Biochemist: The target is a TfoX/Sxy family protein from Amnibacterium sp.

Target sequence: MANRVPESDAVFRDVVAGYAGSPAIEVKRMFGSDALCVDGKIACFVNGSGRLVAKLPEETSERLTRVGLAEPMALGGRKPMRGWFSVPLTEEVDWFALAGEAVEHVHALEQDKIDRA

Starting minibinder: SELEEIAEEVRELQRRARELFERKGSAEERKRIFERLNAAIDRIERLLAELERRGEERGPRERARRERLRRRLRAIGFRLMGLKAEAEEEEEED

The two are predicted to dock like this:
């Protein structure tokens, strides 16, 4: 599991390629890698440790956390950010599916804000 | 070193951003924090691009040093991105 950054980057490039044709999804280059964005917000990317970092629905994050496959993510501060999790590259996890969930989740959150304005 | 200077700036930005949101700083104060965060992010991106260009002409020991520096710059960049995301969530809650 340790030091799998090159493999993680390659897998995520394939994930990004799979979503890049979608008109609602934006790909933003960040720090030598790509991030999937929707509605001007980041939904997921791969961090410097080779883990997928994504904003996930509560049902998904609770499920993955129960089996030790998701950890709350603290990117810029000392505390985890609400809804953000890091997920390792393993056979037990489908990063392509999770990226889709993250994009849909972020989109839904942004639509909810518009509906409440 | 430039790396250490950037790391210090990031820590100061983190402290300032946290203080600002705790006391519910003005829209102008929040805008200035976002501007500083974006500028720092741009600086990290430029340093990473420069590092990539310079390393193509160097030997194995310089390549290893470059890789360590790249990893540190990327870590700072992700920290800045996280601070920006946290600040955006705090702003949206207000």
């Amino acid at each position: 599991m340790a030091n799998r950054v090159p493999e993680s980057d390659a897998v995520f490039r394939d994930v990004v390629a799979g979503y890049a044709g979608s008109p609602a999804i934006e790909v933003k280059r960040m720090f030598g890698s790509d991030a999937l964005c929707v509605d001007g917000k980041i939904a997921c990317f791969v961090n410097g440790s080779g883990r997928l970092v994504a904003k996930l629905p509560e049902e998904t994050s609770e499920r993955l956390t129960r089996v030790g496959l998701a950890e709350p993510m603290a990117l810029g501060g000392r505390k985890p950010m609400r809804g953000w999790f890091s997920v390792p590259l393993t056979e037990e996890v489908d990063w392509f599916a999770l990226a889709g969930e993250a994009v849909e989740h972020v989109h839904a959150l942004e639509q909810d804000k518009i509906d409440r304005a | 070193s430039e790396l250490e200077e950037i790391a210090e700036e990031v820590r100061e930005l983190q402290r300032r951003a946290r203080e600002l949101f705790e006391r519910k700083g003005s829209a102008e104060e929040r805008k200035r924090i976002f501007e500083r965060l974006n500028a720092a992010i741009d600086r990290i991106e430029r340093l990473l691009a420069e590092l990539e260009r310079r390393g193509e002409e160097r030997g194995p020991r310089e390549r290893a040093r470059r890789e360590r520096l790249r990893r540190r710059l990327r870590a700072i960049g992700f920290r800045l991105m996280g601070l920006k995301a946290e600040a955006e969530e705090e702003e949206e809650e207000d």

The structures and binding effects here are model predictions, and experiments might show something different.

What does E86L do to the binder, given that E86 only grazes target G77, K79 and M81?

Structural biologist: Predicted affinity is essentially unchanged. Leucine rests against target M81, apparently to little benefit, so the starting sequence remains the working design.

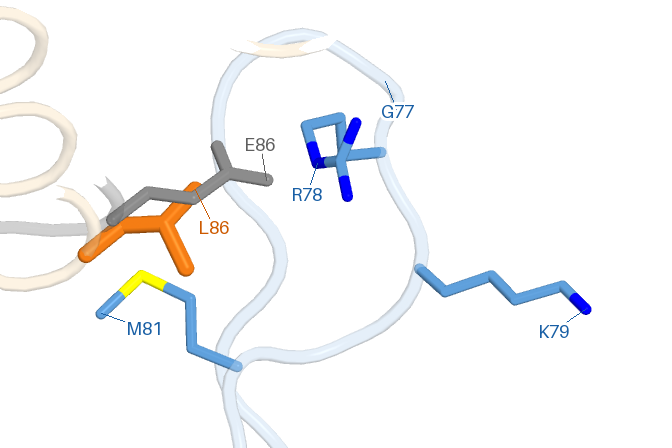
E86L beside target G77, R78, K79 and M81, with the old side chain gray, the new one orange and target residues blue. In every panel, a dashed line is a polar contact in that particular model; the text counts only contacts that most of the models share.

Biochemist: What about G82L with K84T? G82 brushes target L75, G76 and M81, while K84 has no steady partner.

Structural biologist: Predicted affinity rises sharply, and both substitutions are kept. The binder shifts, setting L82 against target F45, L75 and M81, and T84 against target M30 and I42. Leucine plausibly fills hydrophobic space that glycine leaves empty, though either substitution could contribute.

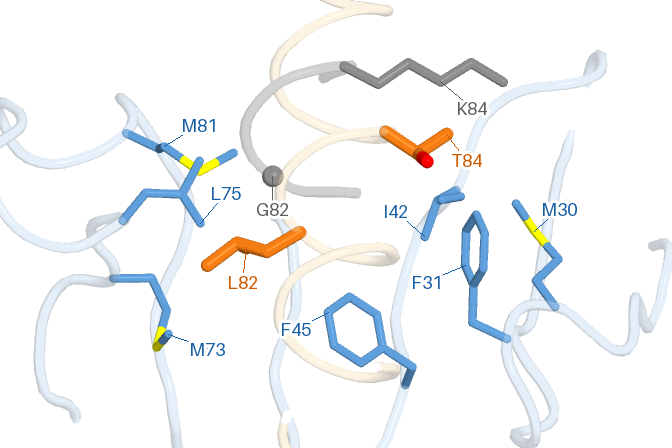
G82L and K84T among target M30, I42, F45, L75 and M81.

Biochemist: And F21Q with M81L? F21 meets target L75 and R78, and binder M81 nestles among target M30, F31, S33, A35, I42 and F45.

Structural biologist: The pair is predicted to destabilize the complex greatly and is dropped. Q21 hydrogen-bonds to the backbone of target L75, but L81 keeps only target M30, I42 and F45. Branched leucine may fit this pose less well than flexible methionine.

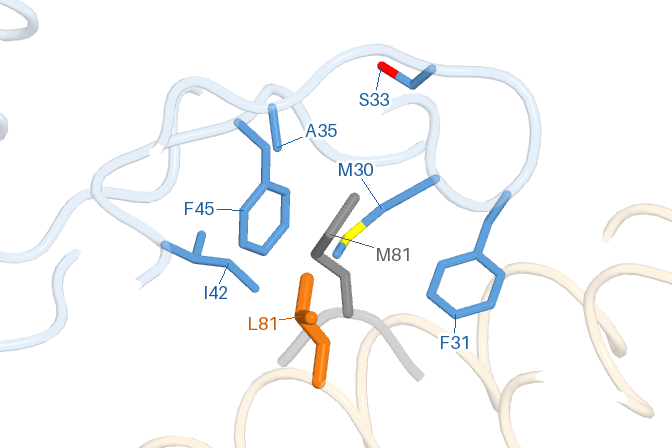
M81L among target M30, F31, I42 and F45.

Biochemist: How do R23I, N38F, F78L and L80I fare? N38 and L80 contact target F31, F78 meets target F45, N47 and M73, and R23 has no regular partner.

Structural biologist: Predicted affinity falls steeply, so none is kept. F38 moves to target K28 and M30, L78 loses target M73, and I80 disengages. A looser hold on target F31, including the lost hydrogen bond from N38, may be responsible.

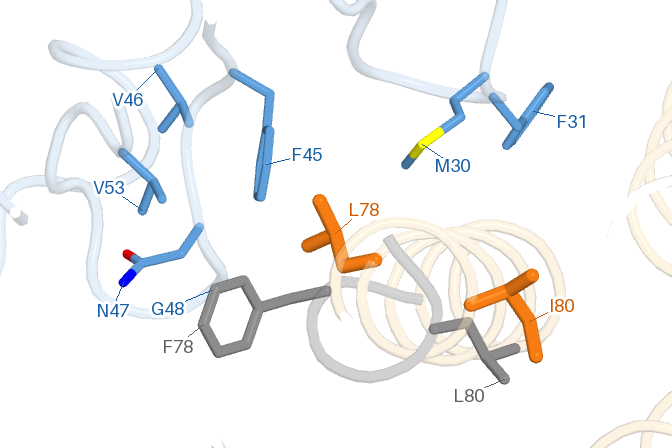
F78L and L80I near target F31, F45 and N47.

Biochemist: Take D42F, R63E, E88F and E89F. D42 skims target G32, and R63 is unengaged. E88 contacts target K41 and I42, while E89 bonds with target K55 and W84.

Structural biologist: This mutant is far inferior by the score. F88 lies against target K41, and F89 against target K55, W84 and V106. The rings probably cannot repay the lost salt bridge and hydrogen bonds.

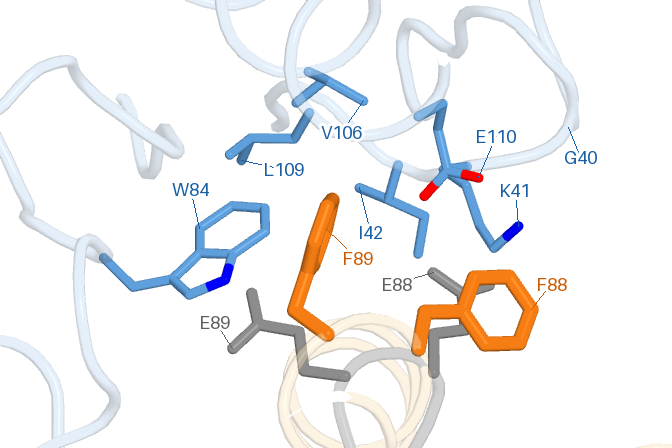
E88F and E89F near target K41, I42, W84 and V106.

Biochemist: What happens with L48Y in the second helix, where leucine makes no lasting target contact?

Structural biologist: Predicted affinity decreases sharply, so leucine stays. Tyrosine finds no partner either, while binder F21 loses target L75 and binder L80 loses target F31. The bulkier ring may disturb helix packing.

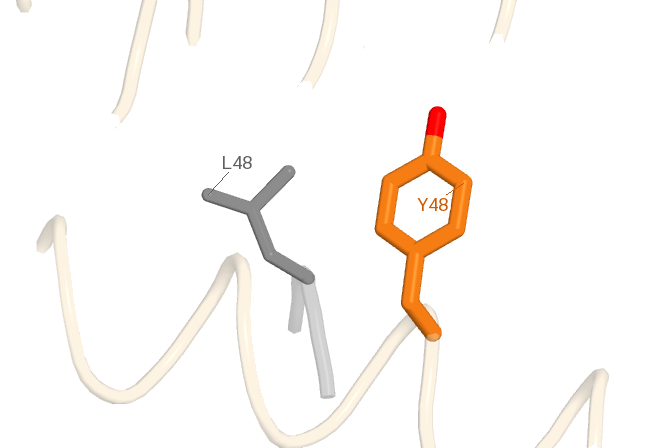
L48Y, with the old binder laid onto the new pose.

Biochemist: And L83I, A85S, E88D and E89K? L83 rests on target L75 and A85 on target W84, while the glutamates engage target K41, I42, K55 and W84.

Structural biologist: They are expected to reduce affinity greatly. I83 and S85 hardly reach their partners, and D88 and K89 disengage. Aspartate may be too short, and lysine may be repelled by target K55.

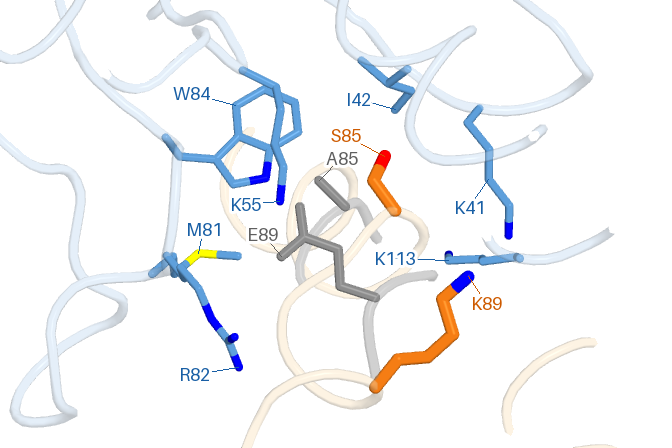
A85S and E89K near target K55, M81 and W84.

Biochemist: Suppose F21Q and M81L return alongside E88Q and E89V. The old residues still touch target L75 and R78, the patch around target F31, and target K41, I42, K55 and W84.

Structural biologist: Predicted affinity increases, making this the working design. In a shifted pose, Q21 keeps a backbone hydrogen bond to target R78, and L81 meets target M30, F31 and F45. Q88 preserves the bond to the backbone of target I42, and V89 finds target M81 and R82. Since the first pair alone fares poorly, the substitutions at 88 and 89 seem to compensate, singly or together.

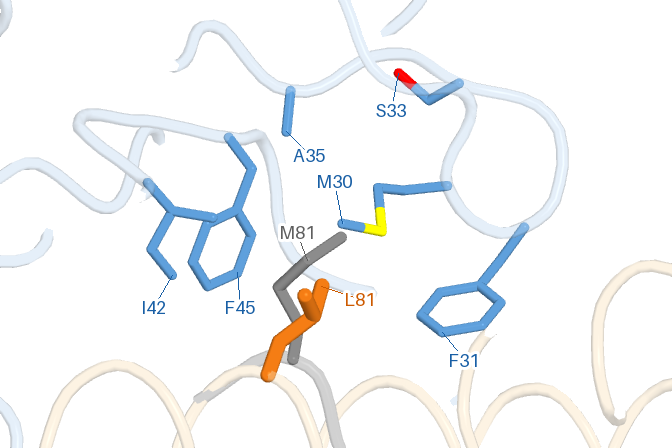
M81L beside target M30, F31, S33 and F45.

Biochemist: From there, what about E45D, R70M, F78L and T84I? E45 lines target R29, M30 and F31, F78 touches target F31, N47 and G48, and T84 meets target I42. R70 is unengaged.

Structural biologist: Predicted affinity falls a long way. L78 meets target F45 and I84 retains target I42, but D45 loses the hydrogen bond to the backbone of target F31. Its shorter reach is one possible cause.

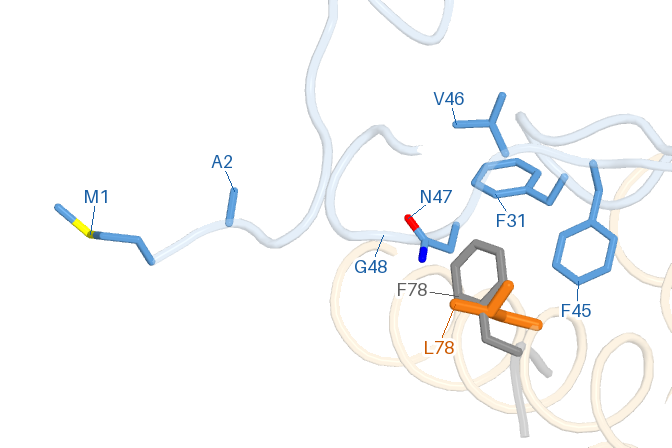
F78L near target F31, F45, N47 and G48.

Biochemist: Consider R74L, F78Y, L83F and A85S. R74 contacts target R4 and F31, and F78 sits as before. L83 meets target L75, and A85 target M81 and W84.

Structural biologist: The set is predicted to destabilize the complex severely. The binder moves, leaving L74 on target F31, Y78 on target F31 and F45, and S85 bonded to target I42. F83 scarcely reaches the target, suggesting that the larger residues fit poorly.

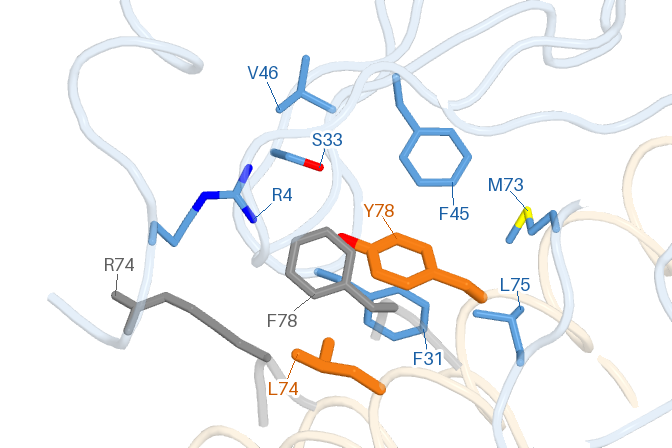
R74L and F78Y near target R4, F31 and F45.

Biochemist: And F34D, R79K, L81I and E86T? F34 touches target K41, R79 grazes target L75, L81 occupies the patch around target F31, and E86 pairs with target R78.

Structural biologist: The mutant is far inferior by the score. It cannot be placed reliably on the target, so contacts offer no explanation.

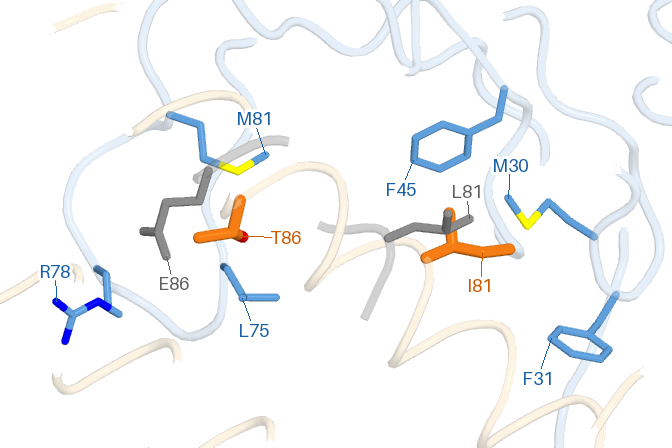
L81I and E86T with target M30, F31, F45 and R78.

Biochemist: What of E45L, R74S, Q88Y and E91D? E45 and Q88 bond to the target backbone at F31 and I42, R74 touches target R4 and F31, and E91 pairs with target K41 and K113.

Structural biologist: Predicted affinity decreases greatly, and the working design stands. The pose changes, with Y88 still on target K41 but L45 and S74 making only glancing contact and D91 nothing steady. Losing hydrogen bonds and salt bridges together is probably costly.

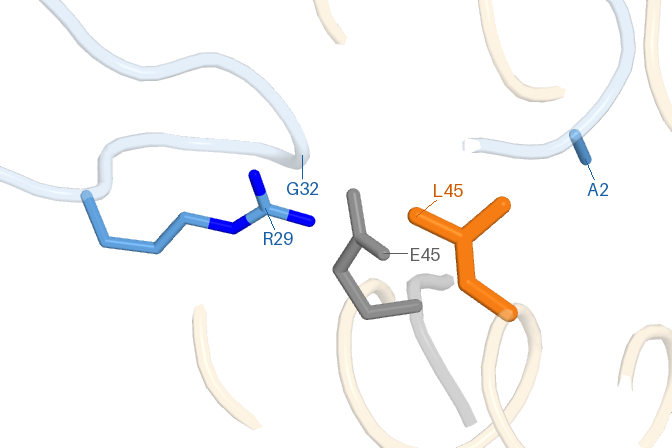
E45L near target A2, R29 and G32, with the old binder laid onto the new pose.

Biochemist: What does F78L do alone, replacing the ring that touches target F31, N47 and G48?

Structural biologist: It is predicted to stabilize the complex and is kept. L78 settles on target F45 and N47, and a shift returns binder F34 and N38 to target F31. The smaller side chain may allow that seating. Earlier losses involving F78L therefore likely reflect its companions or background.

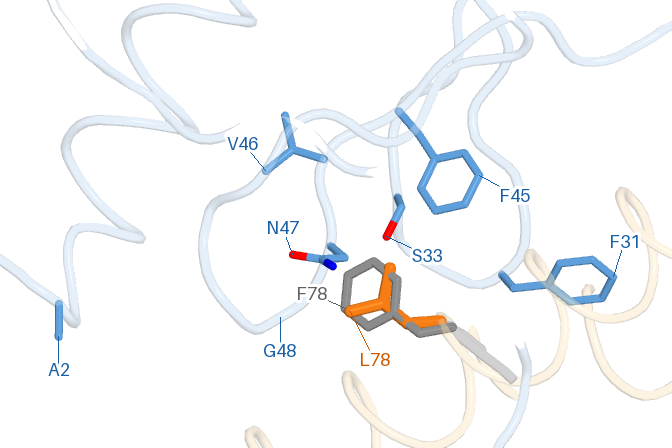
F78L among target F31, F45, N47 and G48.

Biochemist: How about A85G with E92D? A85 rests on target W84, and E92 forms a salt bridge with target K55.

Structural biologist: Predicted affinity falls sharply, and no dependable binding arrangement emerges. Glycine and aspartate both favor helices less than the residues they replace, but that explanation is conjecture.

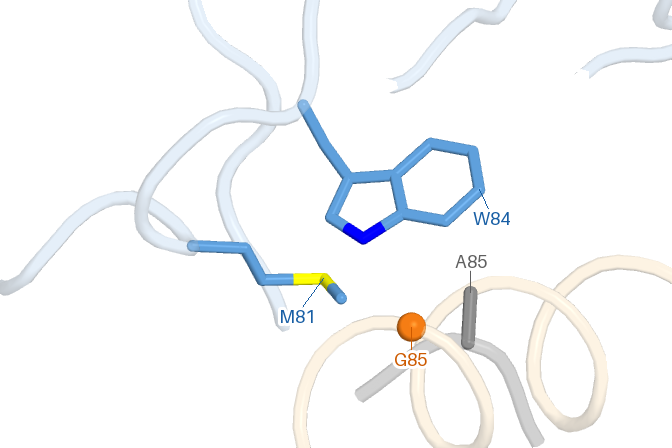
A85G beside target M81 and W84.

Biochemist: And K24P, R36E, R74K and E92L? Of these, only E92 now has a steady partner, target K55.

Structural biologist: They are expected to enhance affinity, and all join the working design. K74 hydrogen-bonds to target S33. L92 lies along target K41, E110 and K113, its backbone bonding to target R116, while binder E93 takes over the bridge to target K55. P24 and E36 remain unengaged. Adding packing while preserving the charge pair may help, though no substitution is isolated.

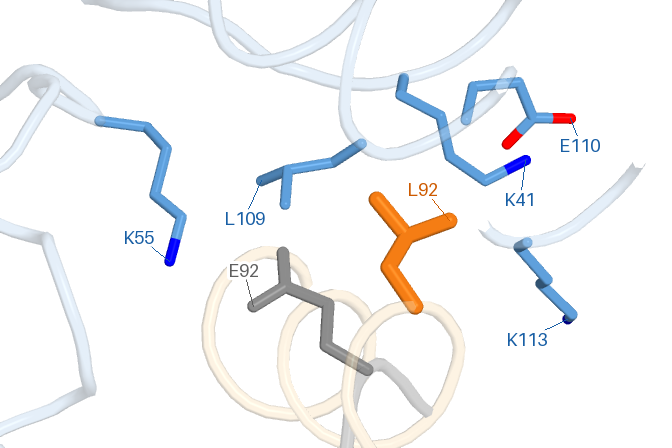
E92L among target K41, K55, E110 and K113.

Biochemist: What about A17G with L48Y, where neither old residue consistently touches the target?

Structural biologist: Predicted affinity decreases steeply, and both are discarded. Neither new residue engages, yet binder K74, L78 and L81 lose target S33, F45 and F31, respectively. The effect looks indirect, as with L48Y alone, though glycine may contribute.

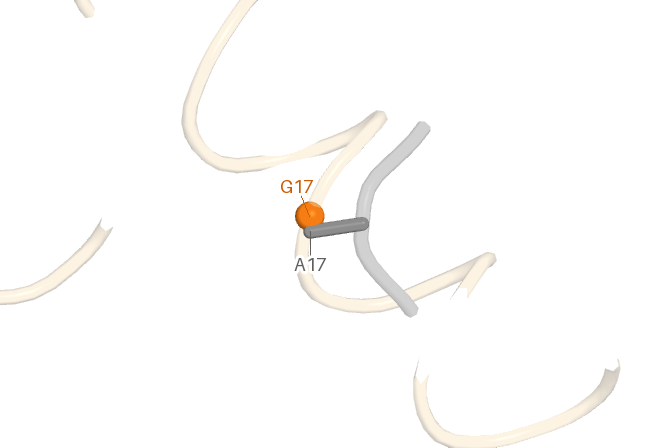
A17G, with no target residue close enough to draw.

Biochemist: Which design is best overall?

Structural biologist: The working design, which is far superior to the start by the score and has a confidently predicted interface. It carries F21Q, K24P, R36E, R74K, F78L, M81L, G82L, K84T, E88Q, E89V and E92L.

Final sequence: SELEEIAEEVRELQRRARELQERPGSAEERKRIFEELNAAIDRIERLLAELERRGEERGPRERARRERLRRRLKAIGLRLLLLTAEAQVEELED

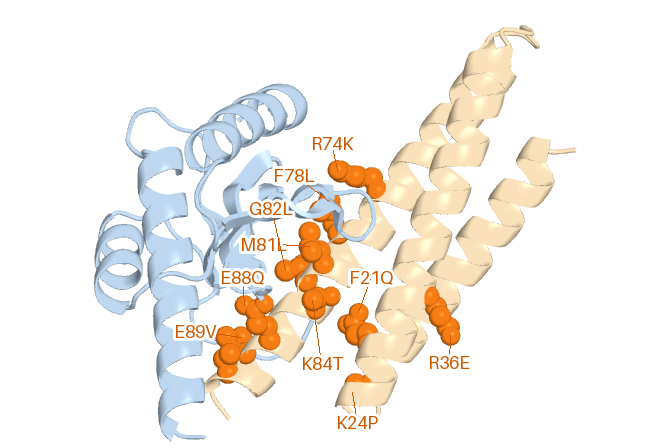
The final complex, with the target pale blue, the binder pale orange and side chains that differ from the start as orange spheres.

Biochemist: So what does this target want from a binder?

Structural biologist: The predictions favor a third helix with leucines at 78, 81, 82 and 83 covering target M30, F31, F45, L75 and M81, followed by threonine at 84 against target I42 and a small alanine at 85 against target W84. From the second helix, F34, N38 and I41 gather around target F31.

Polar side chains need the reach to find their partners. Binder N38 and Q88 bond to the target backbone, while glutamates at 45, 86, 91 and 93 meet the target's arginines and lysines. Nonpolar residues at 89 and 92 can fit beside them.

The predictions disfavor tyrosine at 48, even without direct contact. They also disfavor mutants that shorten interface glutamates to aspartate, put glycine in helices, or bring aromatic rings to 83, 88 or 89, although those lessons come from combined substitutions and are less certain.